# Fitting a minibinder to an N-acetyltransferase

A tyrosine, next to a proline on one of the target's helices, lies at the heart of this site on an N-acetyltransferase from the Terrabacteria group.

Target sequence: MEYTYLDHELYIMKEEHHYLLHVTFPLYDTGVVNINHTFVDPSLRGQGVASKMMHETMKFLQSKDLKVVATCPYAVVWLKKHKEYQSMIRQDLMDHLGTECVI

Starting minibinder, 83 residues: QRPSERLRRIIRRYIETLEFIGGDDAEELLRYFLKRTGAKLKSSSATAGSFSDIDVDSFSDDELKILLAFLKRVIEAIADDDQ

Here is the predicted structure of the unmutated complex.
């Protein structure tokens, strides 16, 4: 499966309007994106695909020298467990994003 | 905004996330949770069969806190299984 990388989203699409995987990370502040949405097609759930998608996302953002905040609950929990990306997280900004945004 | 409305918004975000990444095991845990706690609840969501069927507005504030704690554990389990 081959990822498509755009400025504020990453996906694998089976056919038009049918995502197998989808992450969106709109701009939050200069040089900072907000991971606000994650999706895995029902056929792929329970197979470690969401974690692979998150690694791919973080490596892509890292290659662009971007920092992150997260409002997607799965992304928040996942990043808390993956300290290798801790230097990319703007925890100072996450205090302004609402509840459950602590990594 | 009222504290209970903030809590409901947070729970809806958790539910939406589980709709988008949760598998059959996560929905089975939800059915088990609602069955075990729904006998004490008068909400229509107590009979929900999937995350999309949950009516967050049908829960009291105390029930919402219990539901949120459960949803957090489900997401943690999904993140652990993805390792």
């Amino acid at each position: 499966m081959e990822y498509t990388y755009l400025d504020h989203e990453l996906y694998i699409m089976k056919e038009e309007h049918h995502y197998l995987l989808h992450v969106t990370f709109p701009l939050y502040d200069t040089g900072v994106v907000n991971i606000n949405h994650t999706f895995v097609d029902p056929s792929l759930r329970g197979q470690g695909v969401a974690s692979k998608m998150m690694h791919e996302t973080m490596k892509f953002l890292q290659s662009k020298d971007l920092k992150v905040v997260a409002t997607c609950p799965y992304a928040v929990v996942w990043l808390k467990k993956h300290k290798e990306y801790q230097s990319m997280i703007r925890q100072d900004l996450m205090d302004h994003l609402g509840t459950e945004c602590v990594i | 905004q009222r504290p209970s409305e903030r809590l409901r918004r947070i729970i809806r975000r958790y539910i939406e996330t589980l709709e988008f990444i949760g598998g059959d095991d996560a929905e089975e845990l939800l059915r088990y949770f609602l069955k075990r706690t729904g006998a004490k609840l008068k909400s229509s969501s107590a009979t929900a069969g999937s995350f999309s069927d949950i009516d967050v507005d049908s829960f009291s504030d105390d029930e919402l806190k219990i539901l949120l704690a459960f949803l957090k554990r489900v997401i943690e389990a999904i993140a652990d299984d993805d390792q």

The structures and binding effects described here may be plausible, but all are computed and none is measured.

At the start, binder helices 1 and 3 meet over target P73 and Y74. The end of helix 1 reaches a target strand (H37 to V40) and the target's loop residue R45, while helix 3 forms salt bridges with target K81 and E100. Below, target residues are marked as such, and all others belong to the binder.

## Candidate 1

R13->E + Y14->E ranks far worse than the starting design. Both original helix 1 residues rest against target P73, and the mutant cannot be placed reliably. Glutamates may be poor cover for a nonpolar proline ring, though their separate effects are unknown.

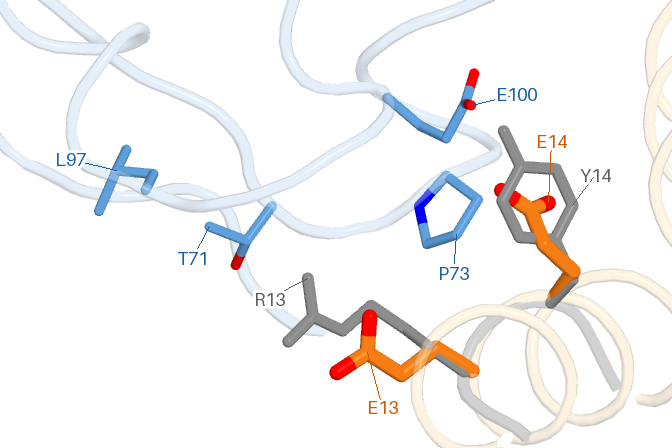
R13->E + Y14->E overlaid on the earlier pose near target P73 and E100, with old side chains gray, new ones orange and target residues blue. Each close-up shows one of several predicted models, with close polar atoms joined by dashes; the text counts only contacts that most of the models share.

## Candidate 2

T17->S is expected to help and becomes the running best. In helix 1, threonine lies against target P73 and Y74; serine keeps the proline contact and hydrogen-bonds to the backbone of target Y74. Losing the methyl group probably lets the hydroxyl approach the main chain.

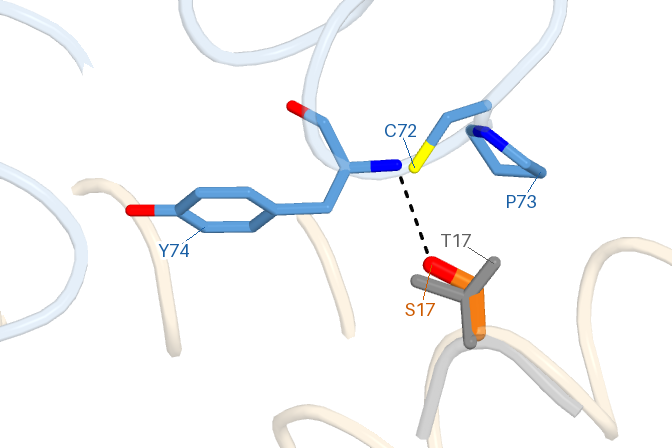
T17->S beside target C72, P73 and Y74.

## Candidate 3

With R13->M + F20->N, predicted binding is stronger, and both helix 1 mutations are kept. Methionine, flexible and uncharged, adds target T71 to the contact with target P73. Asparagine gives up the phenyl ring's contact with target H37, but still touches target F39 and retains the backbone hydrogen bonds to target V40 and R45. The ring seems dispensable, although either mutation could supply the gain.

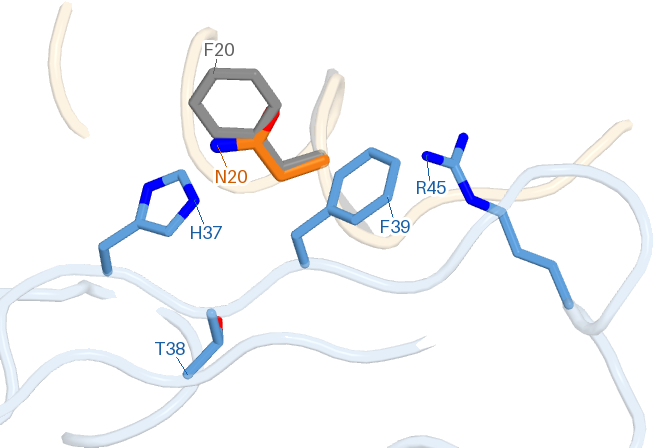
F20->N near target H37, F39 and R45.

## Candidate 4

R6->L + D82->T is predicted to be very damaging. In the running best, R6 in helix 1 only grazes target G98, while D82 in the tail hydrogen-bonds to target S51 and H82. The mutant has no dependable binding position, so its contacts cannot show which change is responsible.

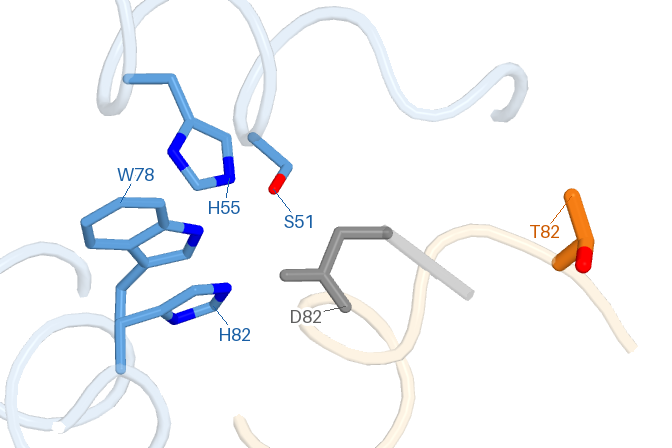
D82->T overlaid on the earlier pose near target S51, W78 and H82.

## Candidate 5

Y14->H + G22->A ranks better and is carried forward. Histidine keeps a ring against target P73, and alanine, just beyond helix 1, keeps the backbone hydrogen bond to target R45. Elsewhere, I10 meets target E100, and I21 leaves target T38 and F39. The contacts offer no clear cause; a smaller ring or a less flexible loop might contribute.

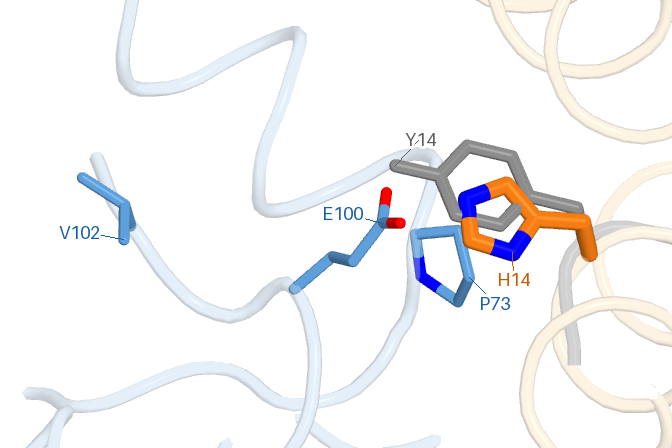
Y14->H beside target P73, E100 and V102.

## Candidate 6

I78->W + Q83->Y makes predicted binding much weaker. Isoleucine in helix 3 sits against target Y74, which tryptophan hardly reaches. The terminal tyrosine only brushes target G46 to G48, where glutamine has no lasting contact, and D82 loses target S51. The larger side chains may not fit this end of the interface.

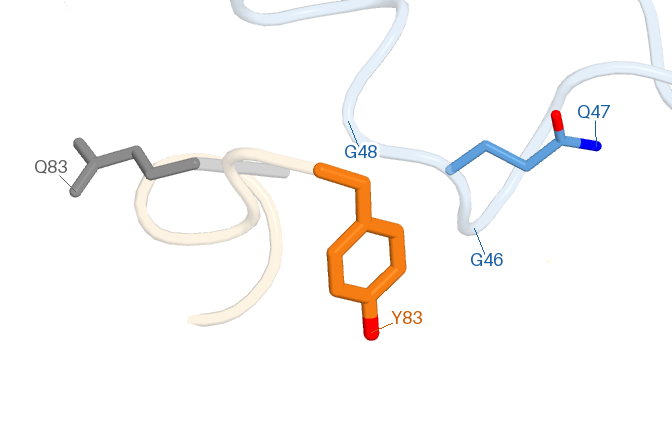
Q83->Y near target G46, Q47 and G48, with the old binder overlaid on the new pose.

## Candidate 7

H14->T + E19->R is expected to hurt. Position 14 still touches target P73, and the backbone at 19 in helix 1 still bonds to target R45. However, I10 loses target E100 and A22 loses its bond to target R45. New helix 3 contacts with target K81 and I103 apparently fail to compensate.

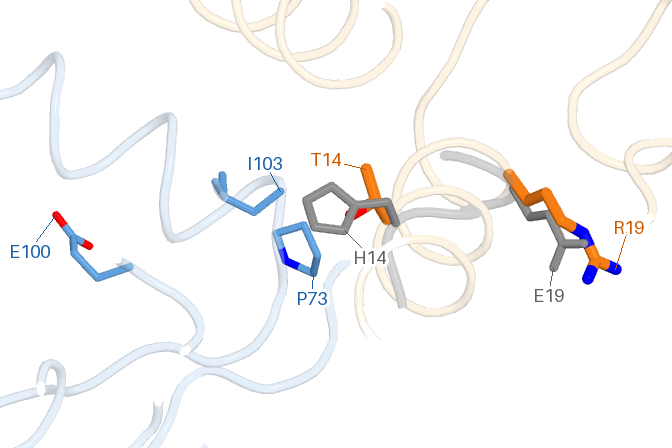
H14->T + E19->R with target P73, E100 and I103.

## Candidate 8

A22->Q + A79->L ranks far worse. In helix 3, leucine extends alanine's contact with target K81 to target Y74, V77 and W78. Yet E76, I78 and D82 lose contacts, and Q22 no longer hydrogen-bonds to target R45. Leucine may prop its neighbours off the surface, but glutamine could also be at fault.

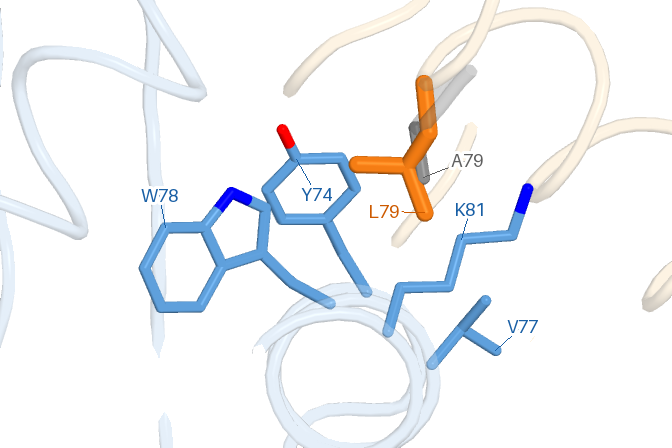
A79->L among target Y74, V77, W78 and K81.

## Candidate 9

The reversion M13->R weakens predicted binding, so methionine stays. Arginine trades the contact with target T71 for one with target P73 and a salt bridge to target E100. I21 gains contacts, while I78 loses target Y74. This single change supports a role for methionine in candidate 3; perhaps the salt bridge does not repay the cost of partly burying a charge.

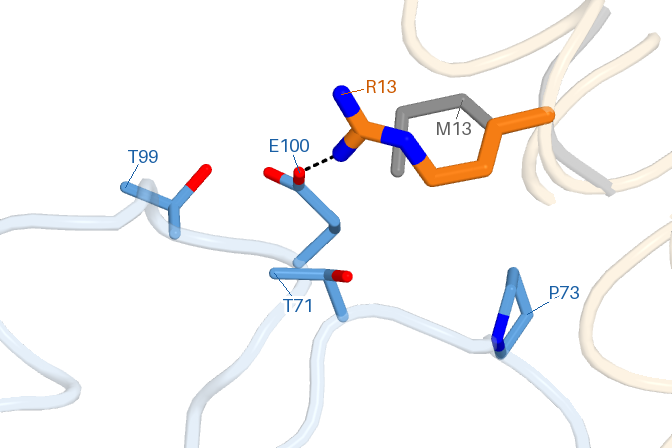
M13->R near target T71, P73 and E100.

## Candidate 10

For S17->A + N20->D, predicted binding is far weaker. The binder shifts, and both positions let go of the target, losing their hydrogen bonds to target Y74, V40 and R45. I10, A22 and I78 also lose contacts. Removing the serine hydroxyl or putting a charge beside the target strand could each explain this.

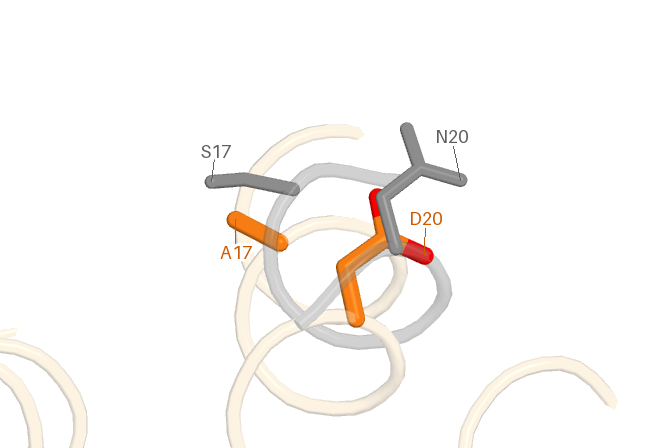
S17->A + N20->D, with the old binder overlaid on the new pose and no target residue near enough to draw.

## Candidate 11

I21->V + A22->P ranks worse than the running best. Valine at the end of helix 1 keeps target Y74 and adds target T38. Proline leans on target V40 and R45, but the backbone hydrogen bonds from positions 19, 20 and 22 to that arginine disappear. Its rigid ring may distort the turn that presents them.

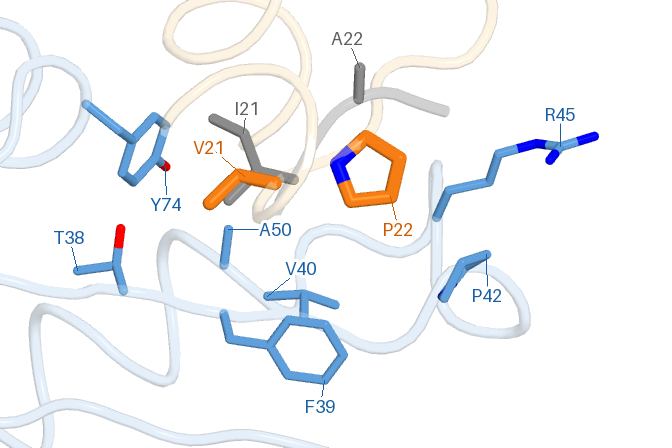
I21->V + A22->P near target T38, V40, R45 and Y74.

## Candidate 12

R6->L + I75->V is expected to hurt badly. I75 in helix 3 spans target P73, Y74 and V77, whereas the shorter valine reaches only the last. Position 6 loses a faint touch on target T99. The binder moves, E19 and N20 lose their bonds to target R45, and D82 leaves target S51. Reduced central packing is a plausible cause, but R6->L also appears in candidate 4 and may share the blame.

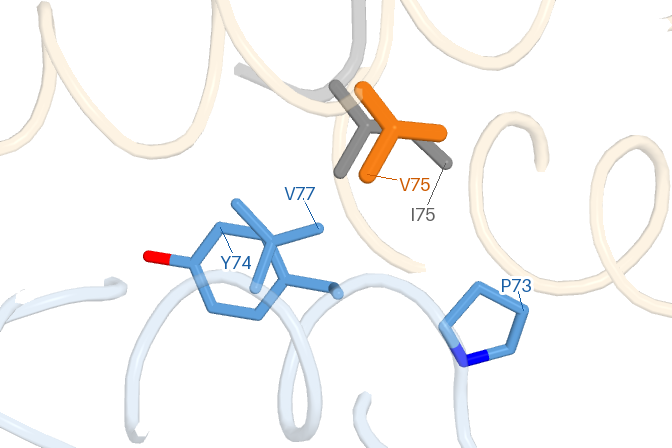
I75->V beside target P73, Y74 and V77.

## Candidate 13

N20->S + I21->V is predicted to be damaging. Serine preserves asparagine's contacts with target F39, V40 and R45, and valine again adds target T38. The visible loss is the backbone bond from A22 to target R45, which may account for the decline.

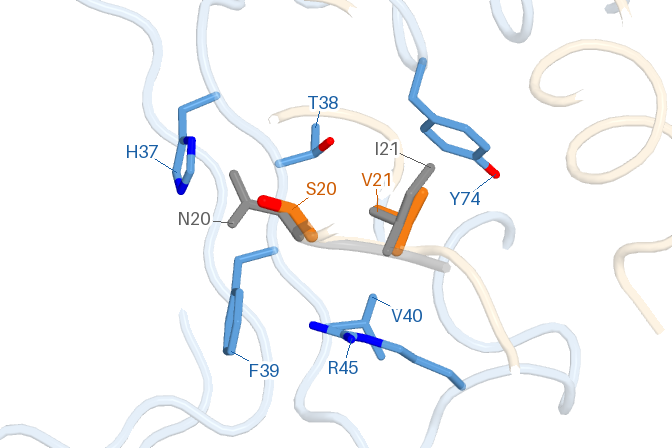
N20->S + I21->V near target T38, F39, V40 and R45.

## Candidate 14

D82->K + Q83->L is predicted to be advantageous and becomes the running best. In the tail, lysine abandons aspartate's contacts with target G48 and S51, while leucine, replacing an unengaged glutamine, skims target G46. A79 gains target W78, so the benefit may come indirectly from how helix 3 settles.

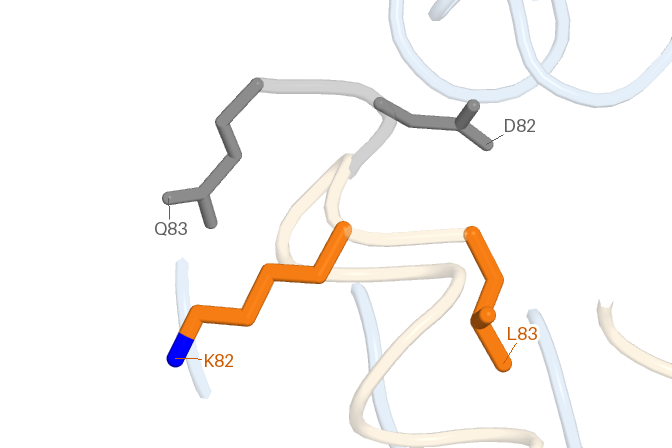
D82->K + Q83->L, with the old binder overlaid on the new pose and no target residue within drawing range.

## Candidate 15

E19->H + K82->D ranks far worse. Histidine keeps the backbone bond to target R45, and aspartate, unlike lysine, hydrogen-bonds to target G48 and S51. I21 gains contacts too, but I78 loses target Y74 and A79 loses target W78. The added hydrogen bonds may be worth less than that packing on aromatic rings.

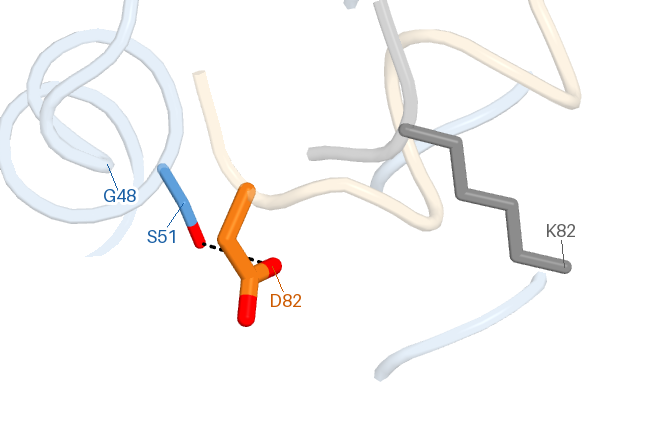
K82->D near target G48 and S51, with the old binder overlaid on the new pose.

## Candidate 16

I11->V + I21->V is predicted to be tolerated, ranking about level, and is not adopted. Position 11 in helix 1 makes no stable target contact either way, and position 21 stays on target Y74. This suggests that proline and serine, more than the shared valine, cause the declines in candidates 11 and 13.

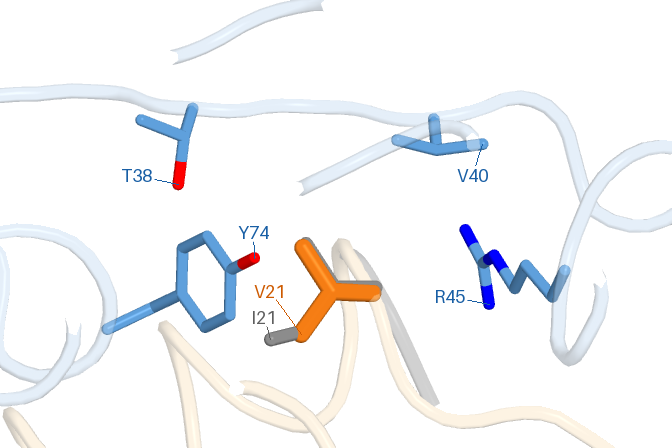
I21->V with target T38, V40, R45 and Y74.

## Candidate 17

With H14->L + S17->Y, predicted binding is much weaker. H14 and S17 both touch target P73 in the running best, but no trustworthy placement emerges for the mutant. Tyrosine is probably too large where serine bonds to the backbone of target Y74, although leucine's part is not separated.

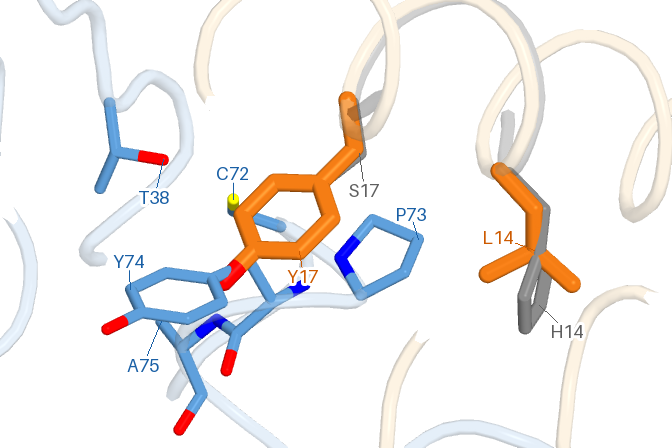
H14->L + S17->Y overlaid on the earlier pose near target C72, P73 and Y74.

## Candidate 18

K82->D alone leaves predicted binding about unchanged, and lysine stays. Neither residue holds a lasting target contact, though R6 now meets target T99. By comparison, E19->H is the likely liability in candidate 15, and Q83->L the likely source of the gain in candidate 14.

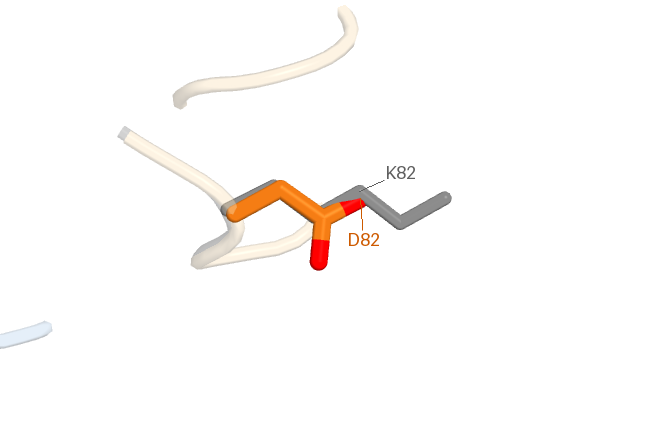
K82->D, with no target residue close enough to show.

## The overall best design

Candidate 14 is the overall best, ranking far better than the start, with a confidently predicted interface. It carries R13->M + Y14->H + T17->S + F20->N + G22->A + D82->K + Q83->L.

Final sequence: QRPSERLRRIIRMHIESLENIAGDDAEELLRYFLKRTGAKLKSSSATAGSFSDIDVDSFSDDELKILLAFLKRVIEAIADDKL

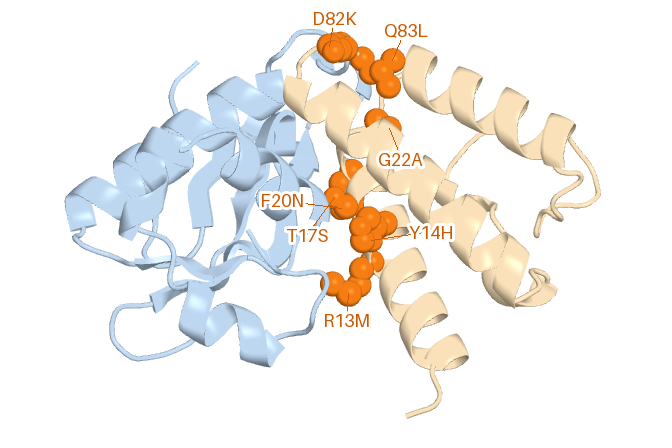
The final complex, with the target pale blue, the binder pale orange and side chains that differ from the start as orange spheres.

## What this target wants

The predictions favor a close fit around target P73 and Y74: a small hydroxyl at binder position 17, a compact ring at 14, and aliphatic side chains at 21, 75 and 78. Methionine is preferred to arginine at 13. The backbone at 19, 20 and 22 engages target R45, with position 20 also bonding to target V40; glutamate, asparagine and alanine are the best combination tried there. In helix 3, a small A79 fits against target W78 and K81, while K72 and D80 pair with target E100 and K81, respectively. In the tail, leucine seems useful at 83, and either charge is tolerated at 82.

Mostly on the evidence of paired mutations, the predictions disfavor acids at 13 and 14, histidine at 19, proline at 22, a shorter side chain at 75, and added bulk at 17, 78 or 79. New contacts tend not to pay when they displace the packing on target Y74 or the backbone bonds to target R45.